# A nanobody against a HicB-like antitoxin

The binder covers a surface of strands, helix and neighbouring loops on a bacterial HicB-like antitoxin domain-containing protein. It is a 120-residue nanobody with three binding loops, CDR1, CDR2 and CDR3, numbered sequentially along the chain and not by an antibody scheme.

Target: MNHTFSVLITKEKNWYVARCPELDVTSQGKTIEKAKENLKEAVELYIESFGLEDLPRPKSEPIWTTMEIKV

Starting binder: QVQLQESGGGLVQPGGSLRLSCAASGSIFSIIFMGWYRQAPGKQREQVATILGDGRIIYADSVKGRFTISRDNAKNTVYLQMNSLKPEDTAVYYCNAAVVRRGEGAEESWGQGTQVTVSS

A model of the two together, with the target as the first chain:
């Protein structure tokens, strides 16, 4: 059974940083694709070591959005 | 090439206390988990206490209430406070960490171990 994890990507100087909020795991890469690949490896190692049994099963896929605020 | 350096082991009488430290060094971007395993002679290595990336802590049942793990994120260091030590706690204690290296994927590392002996 596949398990969906969120990926948040931000650019920090010359690096892309990828974060998995569900596990609070982060990675980086020179491209978005490499940052995601590195994050996947970290998530896989976490799961291999400790599994997912204590994480709540998501009710639905998370939605990420933005809003503008005049400041 | 993440290196783990344990310290704090030694000889202690039953009922005593010890505090282990493990510092992670190298090109670390983030820590996935850090913790402690132990291995007594003739036995398999067993998990003792681990802090996960989300802050969850996992203890072996045999140490619950007696051992406390904590982490100093600024120093990439974990501590194991071991109270009410018993002869059954005698073992080599190994630091274990899974980290993400800068610009790279994940790797799991082990320390060389520190001896804890609980004896009269």
């Amino acid at each position: 059974m596949n398990h969906t994890f969120s990926v948040l990507i931000t650019k920090e100087k010359n690096w892309y940083v990828a974060r998995c909020p569900e596990l609070d795991v982060t990675s980086q890469g020179k491209t978005i694709e490499k940052a995601k690949e590195n994050l996947k490896e970290a998530v896989e190692l976490y799961i291999e070591s400790f599994g997912l049994e204590d994480l709540p099963r998501p009710k639905s896929e998370p939605i990420w959005t933005t809003m503008e605020i005049k400041v | 090439q993440v290196q783990l350096q344990e310290s704090g082991g030694g000889l202690v009488q039953p009922g005593g206390s010890l505090r282990l430290s493990c510092a992670a060094s190298g090109s670390i971007f983030s820590i996935i988990f850090m913790g402690w395993y132990r291995q007594a002679p003739g036995k398999q290595r067993e998990q003792v206490a681990t802090i996960l990336g989300d802050g969850r802590i996992i203890y072996a049942d045999s140490v619950k209430g007696r051992f406390t793990i904590s982490r100093d994120n600024a120093k990439n260091t974990v501590y194991l406070q071991m109270n009410s030590l018993k002869p059954e706690d005698t073992a080599v204690y190994y630091c274990n960490a899974a980290v993400v290296r800068r610009g790279e994927g994940a790797e799991e590392s082990w320390g060389q171990g520190t001896q804890v002996t609980v004896s009269s």

All structures and binding changes here are computed predictions, not measurements.

## I32F

Binder Ile32, in CDR1, rests against target Val25, Ala42 and Tyr46. Is I32F predicted to be favourable or unfavourable for binding?

Strongly unfavourable. No reliable bound arrangement emerges, possibly because an aromatic ring is too large for this space between strand and helix.

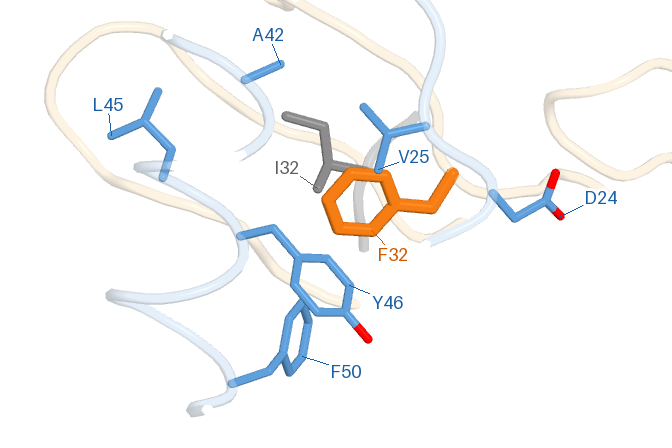
I32F near target Val25, Ala42 and Tyr46, with the old side chain gray, the new one orange and target residues blue. These views use one predicted model apiece and draw its polar contacts as dashes; the text goes by what most predictions agree on, which may be fewer bonds.

## D54S/E104S

Binder Asp54 (CDR2) and Glu104 (CDR3) hydrogen-bond through their backbones to target Leu23 and Asn38, respectively. Is predicted binding lower or higher after D54S/E104S?

Lower, and the binder's placement becomes uncertain. Serine could make both backbone bonds, so these contacts do not explain the loss.

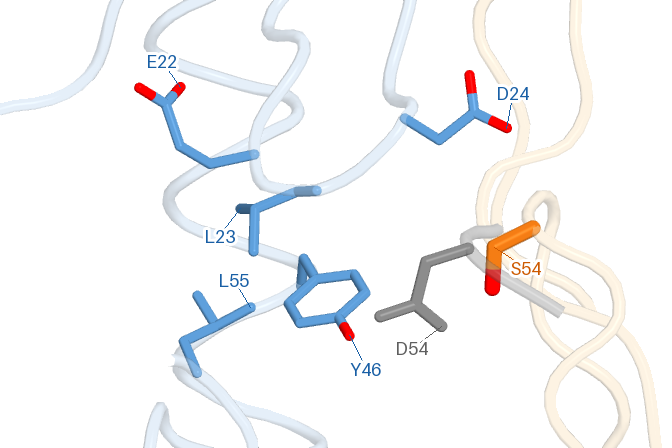
D54S beside target Leu23, Asp24 and Tyr46.

## F33Y/G103S

Binder Phe33 (CDR1) touches target Ser49 and Phe50, while the backbone of binder Gly103 (CDR3) bonds to target Gln28 and Asn38. What happens to predicted binding with F33Y/G103S?

It decreases sharply, leaving no dependable complex. The tyrosine hydroxyl may suit the nonpolar contact poorly, or serine may distort the close approach that glycine allows.

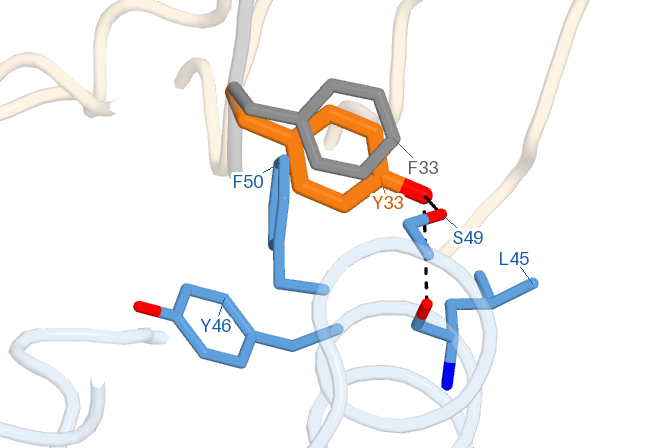
F33Y beside target Ser49 and Phe50.

## F33L/G53I/R56T

Binder Phe33 meets target Ser49 and Phe50. In CDR2, Gly53 grazes target Leu23 and Asp24, and binder Arg56 hydrogen-bonds to target Tyr46. Does F33L/G53I/R56T outperform the best design so far in predicted binding?

No, it falls far short, with no clear binding mode. Lost aromatic packing, crowding by isoleucine or a missing hydrogen bond could each contribute.

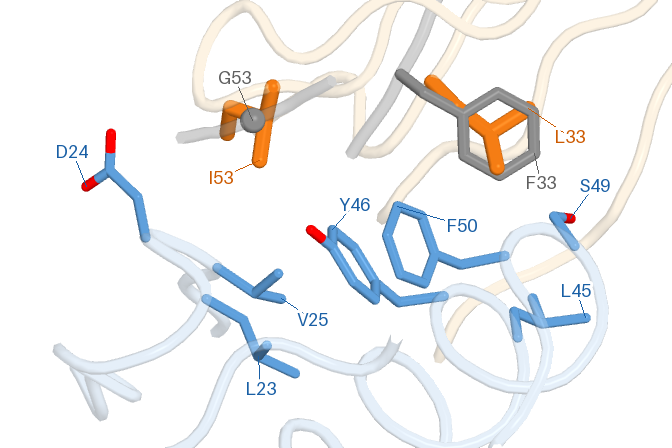
F33L and G53I near target Leu23, Asp24, Ser49 and Phe50.

## F29L/F33I

In CDR1, Phe29 lies across target strand residues Val17, Thr26, Ser27 and Gln28, and binder Phe33 meets target Ser49 and Phe50. How does F29L/F33I affect the modelled bound state?

It is greatly destabilised, and its geometry is uncertain. Smaller aliphatic side chains may fail to replace the broad faces of the rings.

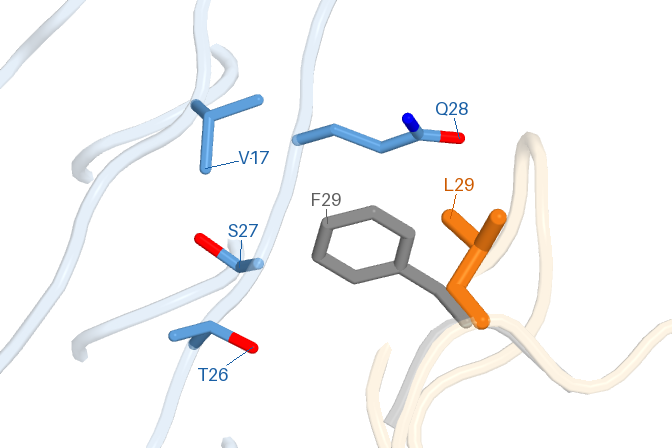
F29L, overlaid on the earlier design's pose, with target Val17, Thr26, Ser27 and Gln28.

## R56F

Binder Arg56 hydrogen-bonds to target Tyr46. Is R56F expected to favour or disfavour binding?

It is predicted to favour binding, and replaces the starting sequence as the best design so far. Binder Phe56 lies against target Pro56 and Arg57. Binder Leu52 also reaches that proline, and binder Asp54 approaches the like-charged target Asp24, while binder Thr50 leaves target Phe50. The added packing plausibly outweighs the costs.

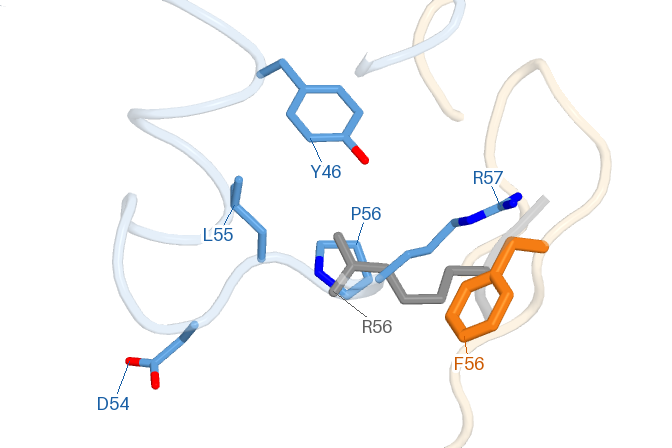
R56F with target Tyr46, Pro56 and Arg57.

## F29Y/F33D

Binder Phe29 covers the target strands, and binder Phe33 touches target Ser49 and Phe50. Is predicted binding lower or higher after F29Y/F33D?

Much lower, with no trustworthy pose. Placing charged aspartate against target Phe50 is a likely cost, although the tyrosine's effect cannot be separated.

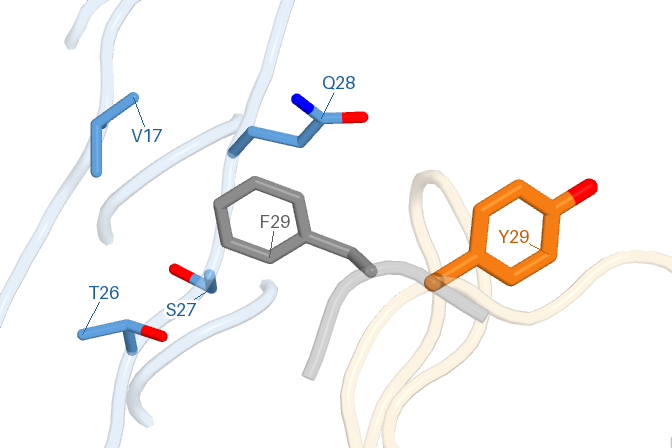
F29Y, overlaid on the earlier design's pose, with target Val17, Thr26, Ser27 and Gln28.

## D54N/A106P/E108Q

Binder Asp54 sits against target Asp24 and forms a salt bridge with target Arg57. In CDR3, Ala106 bonds through its backbone to target Glu41 and touches Ala42 and Leu45; binder Glu108 also touches that leucine. What happens to predicted binding with D54N/A106P/E108Q?

It drops steeply, and the binder cannot be placed reliably. Two negative charges and a backbone hydrogen donor disappear together, leaving the cause open.

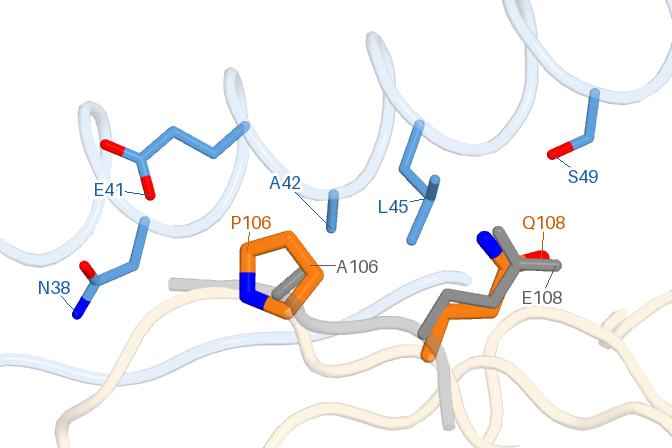
A106P and E108Q near target Glu41, Ala42 and Leu45.

## G53S/D54N/A106P

Binder Gly53 has no consistent partner, binder Asp54 adjoins target Asp24 and Arg57, and binder Ala106 meets target Glu41, Ala42 and Leu45. Does G53S/D54N/A106P outperform the best design so far in predicted binding?

Yes, and all three mutations are carried forward with R56F. Binder Ser53 hydrogen-bonds to the backbone of target Leu23, while binder Asn54 touches that leucine and bonds to target Tyr46. Binder Pro106 rests on the same helix residues as alanine did. Binder Thr50 regains target Phe50, though some packing on target Val25 and Pro56 is lost.

New hydrogen bonds and relief of charge repulsion may explain the gain. The preceding design shares D54N/A106P, so the difference lies in adding Ser53, retaining Glu108, or both.

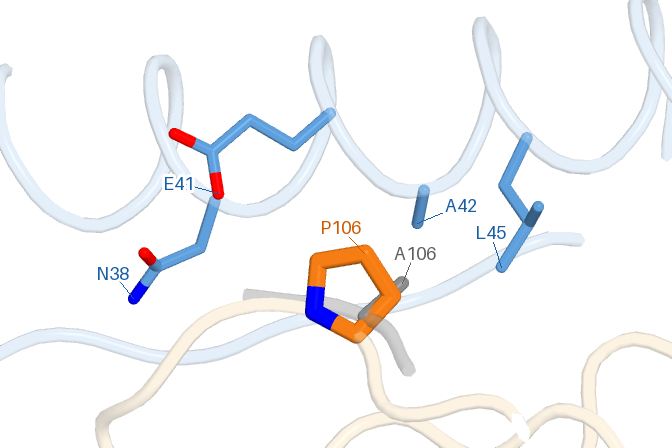
A106P against target Glu41, Ala42 and Leu45.

## L52I/F56W

In CDR2, Leu52 touches target Tyr46 and Phe50, while binder Phe56 now lacks a steady partner. How does L52I/F56W affect the modelled bound state?

It is destabilised. Isoleucine keeps both aromatic neighbours and tryptophan reaches target Asp54, so the contacts offer no clear explanation.

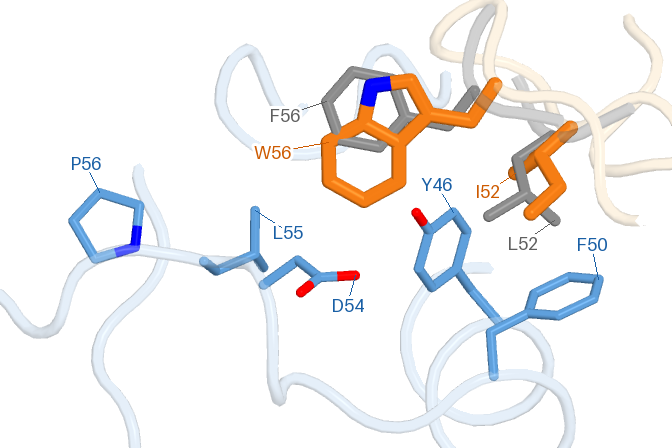
L52I and F56W with target Tyr46, Phe50 and Asp54.

## F56Y/P106D

Binder Phe56 makes no lasting contact, and binder Pro106 lies on target Glu41, Ala42 and Leu45. Is F56Y/P106D predicted to be favourable or unfavourable for binding?

Very unfavourable, with no convincing complex. Aspartate would bring negative charge beside target Glu41 and a nonpolar patch, making it the likelier culprit.

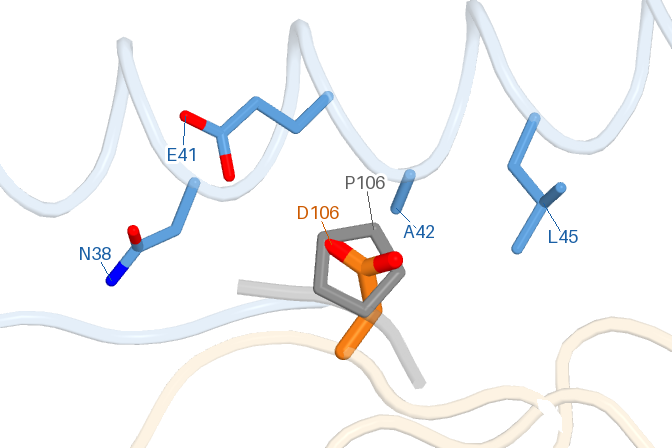
P106D near target Glu41, Ala42 and Leu45.

## S30I/F56W

Binder Ser30 (CDR1) hydrogen-bonds to both the backbone and side chain of target Thr26; binder Phe56 has no regular partner. Is predicted binding lower or higher after S30I/F56W?

Far lower, and the pose is unresolved. Isoleucine lacks the hydroxyl for those bonds, which probably matters, though tryptophan may also contribute.

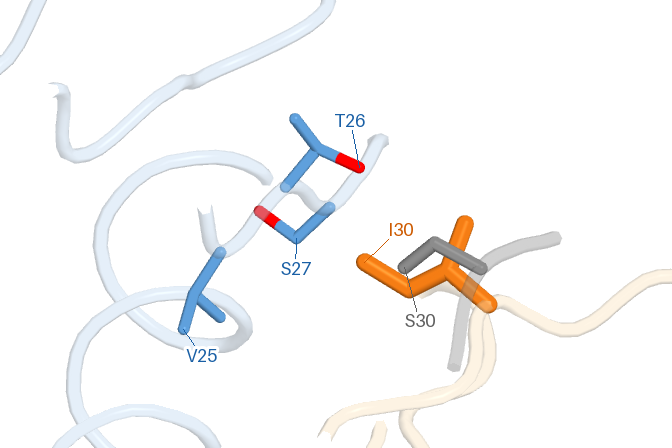
S30I, overlaid on the earlier design's pose, with target Val25, Thr26 and Ser27.

## F56R/E104G

Binder Phe56 remains without a steady contact, and binder Glu104 bonds through its backbone to target Asn38. What happens to predicted binding with F56R/E104G?

It increases, and both mutations are kept. Binder Arg56 forms a salt bridge with target Asp54. Binder Gly104 retains the bond to target Asn38, although binder Gly105 loses its own.

Replacing this arginine helped earlier, so its value may depend on the since-altered CDR2 neighbours. Alternatively, glycine may supply the gain.

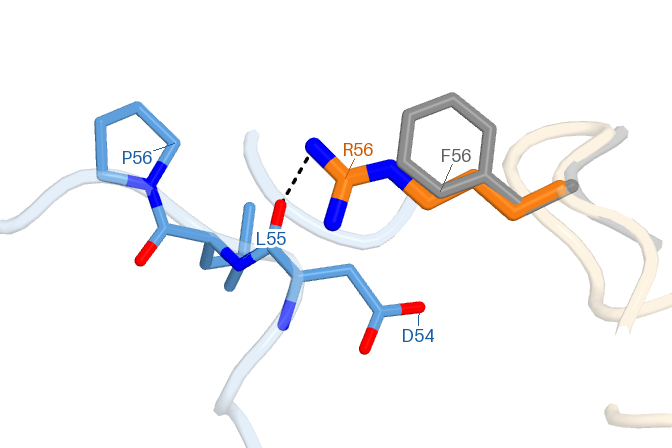
F56R with target Asp54, Leu55 and Pro56.

## A98Q/G103H

In CDR3, Ala98 touches target Leu45, and the backbone of binder Gly103 bonds to target Gln28 and Asn38. Does A98Q/G103H outperform the best design so far in predicted binding?

No, it underperforms badly. Glutamine still touches target Leu45, and histidine meets target Trp15 and keeps the Gln28 bond. However, binder positions 103 and 104 both lose their bonds to target Asn38, suggesting that added bulk displaces the loop.

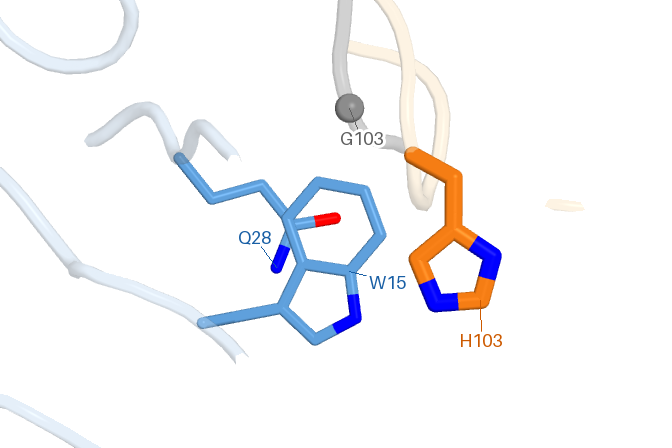
G103H with target Trp15 and Gln28.

## S53R/G105S

Binder Ser53 bonds to the backbone of target Leu23, while binder Gly105 (CDR3) only brushes target Asn38 and Glu41. How does S53R/G105S affect the modelled bound state?

It is strongly destabilised. Binder Arg53 gains a salt bridge with target Asp24 but approaches positively charged target Arg19, and binder Ser105 makes little contact. Binder Asn54 shifts onto target Asp24, losing its bonds to Leu23 and Tyr46. The salt bridge apparently cannot repay the broken hydrogen bonds.

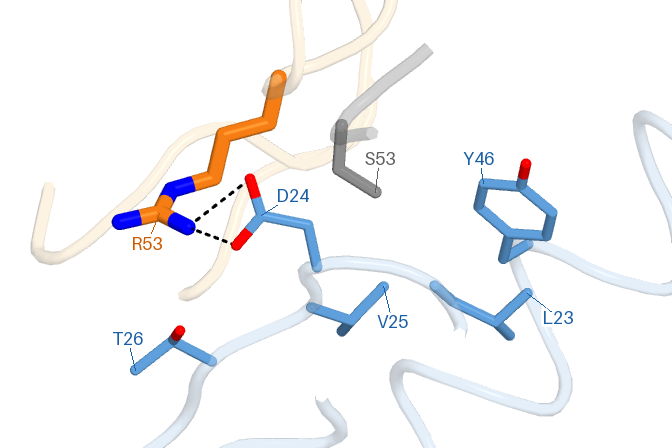
S53R near target Leu23, Asp24 and Tyr46.

## F29H/S53I/G103Q

Binder Phe29 covers the target strands, binder Ser53 bonds to target Leu23, and binder Gly103 bonds to target Gln28 and Asn38. Is F29H/S53I/G103Q predicted to be favourable or unfavourable for binding?

Highly unfavourable, with no credible placement. A more polar ring, a lost hydroxyl and a bulkier CDR3 could disturb all three loops.

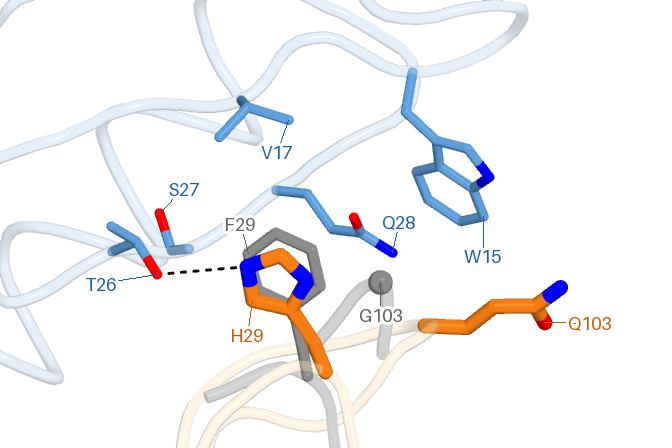
F29H and G103Q near target Trp15, Val17 and Gln28.

## P106A

Binder Pro106 rests on target Glu41, Ala42 and Leu45. Is predicted binding lower or higher after P106A?

Neither; it is essentially the same, and proline stays. Alanine keeps these contacts and adds a backbone bond to target Glu41. This suggests that the gain from G53S/D54N/A106P comes mainly from CDR2.

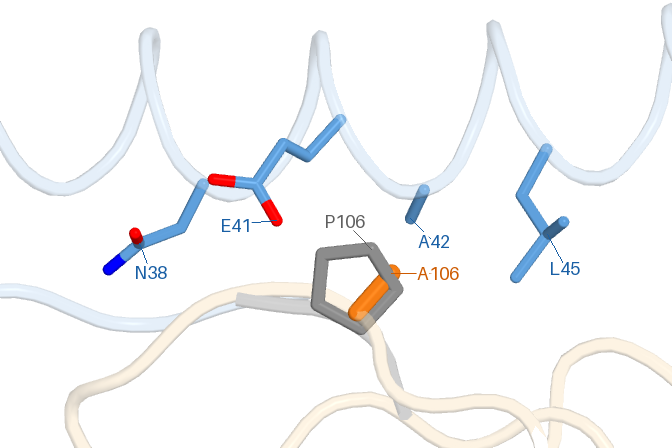
P106A against target Glu41, Ala42 and Leu45.

## What this target wants from a binder

The best design overall carries G53S/D54N/E104G/A106P, with position 56 back to its original arginine. Its predicted binding is far better than the start's, and its interface is modelled with confidence.

Final binder: QVQLQESGGGLVQPGGSLRLSCAASGSIFSIIFMGWYRQAPGKQREQVATILSNGRIIYADSVKGRFTISRDNAKNTVYLQMNSLKPEDTAVYYCNAAVVRRGGGPEESWGQGTQVTVSS

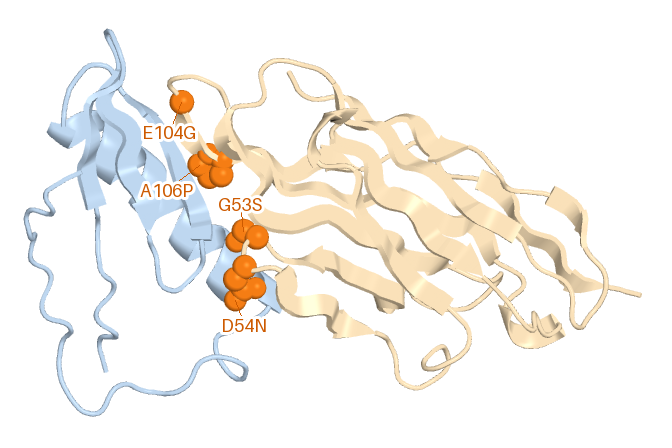
The final complex, with the target pale blue, the binder pale orange and side chains that differ from the start as orange spheres.

The predictions favour a nonpolar core: binder Phe29 on the target strands, and binder Ile32, Phe33, Leu52 and Ile58 around target Tyr46 and Phe50. Around it they favour compact hydrogen-bonding side chains, with binder Ser30, Ser53 and Asn54 engaging target Thr26, Leu23 and Tyr46. In this setting, binder Arg56 can pair with target Asp54.

In CDR3 they favour glycines at 103 and 104, whose backbones reach target Asn38, and either proline or alanine at 106 against the helix.

They disfavour phenylalanine at binder position 32. Less certainly, because the mutations come in combinations, they argue against replacing Phe29, Ser30 or Phe33, adding bulk at 53 or 103, and placing negative charge at 33 or 106.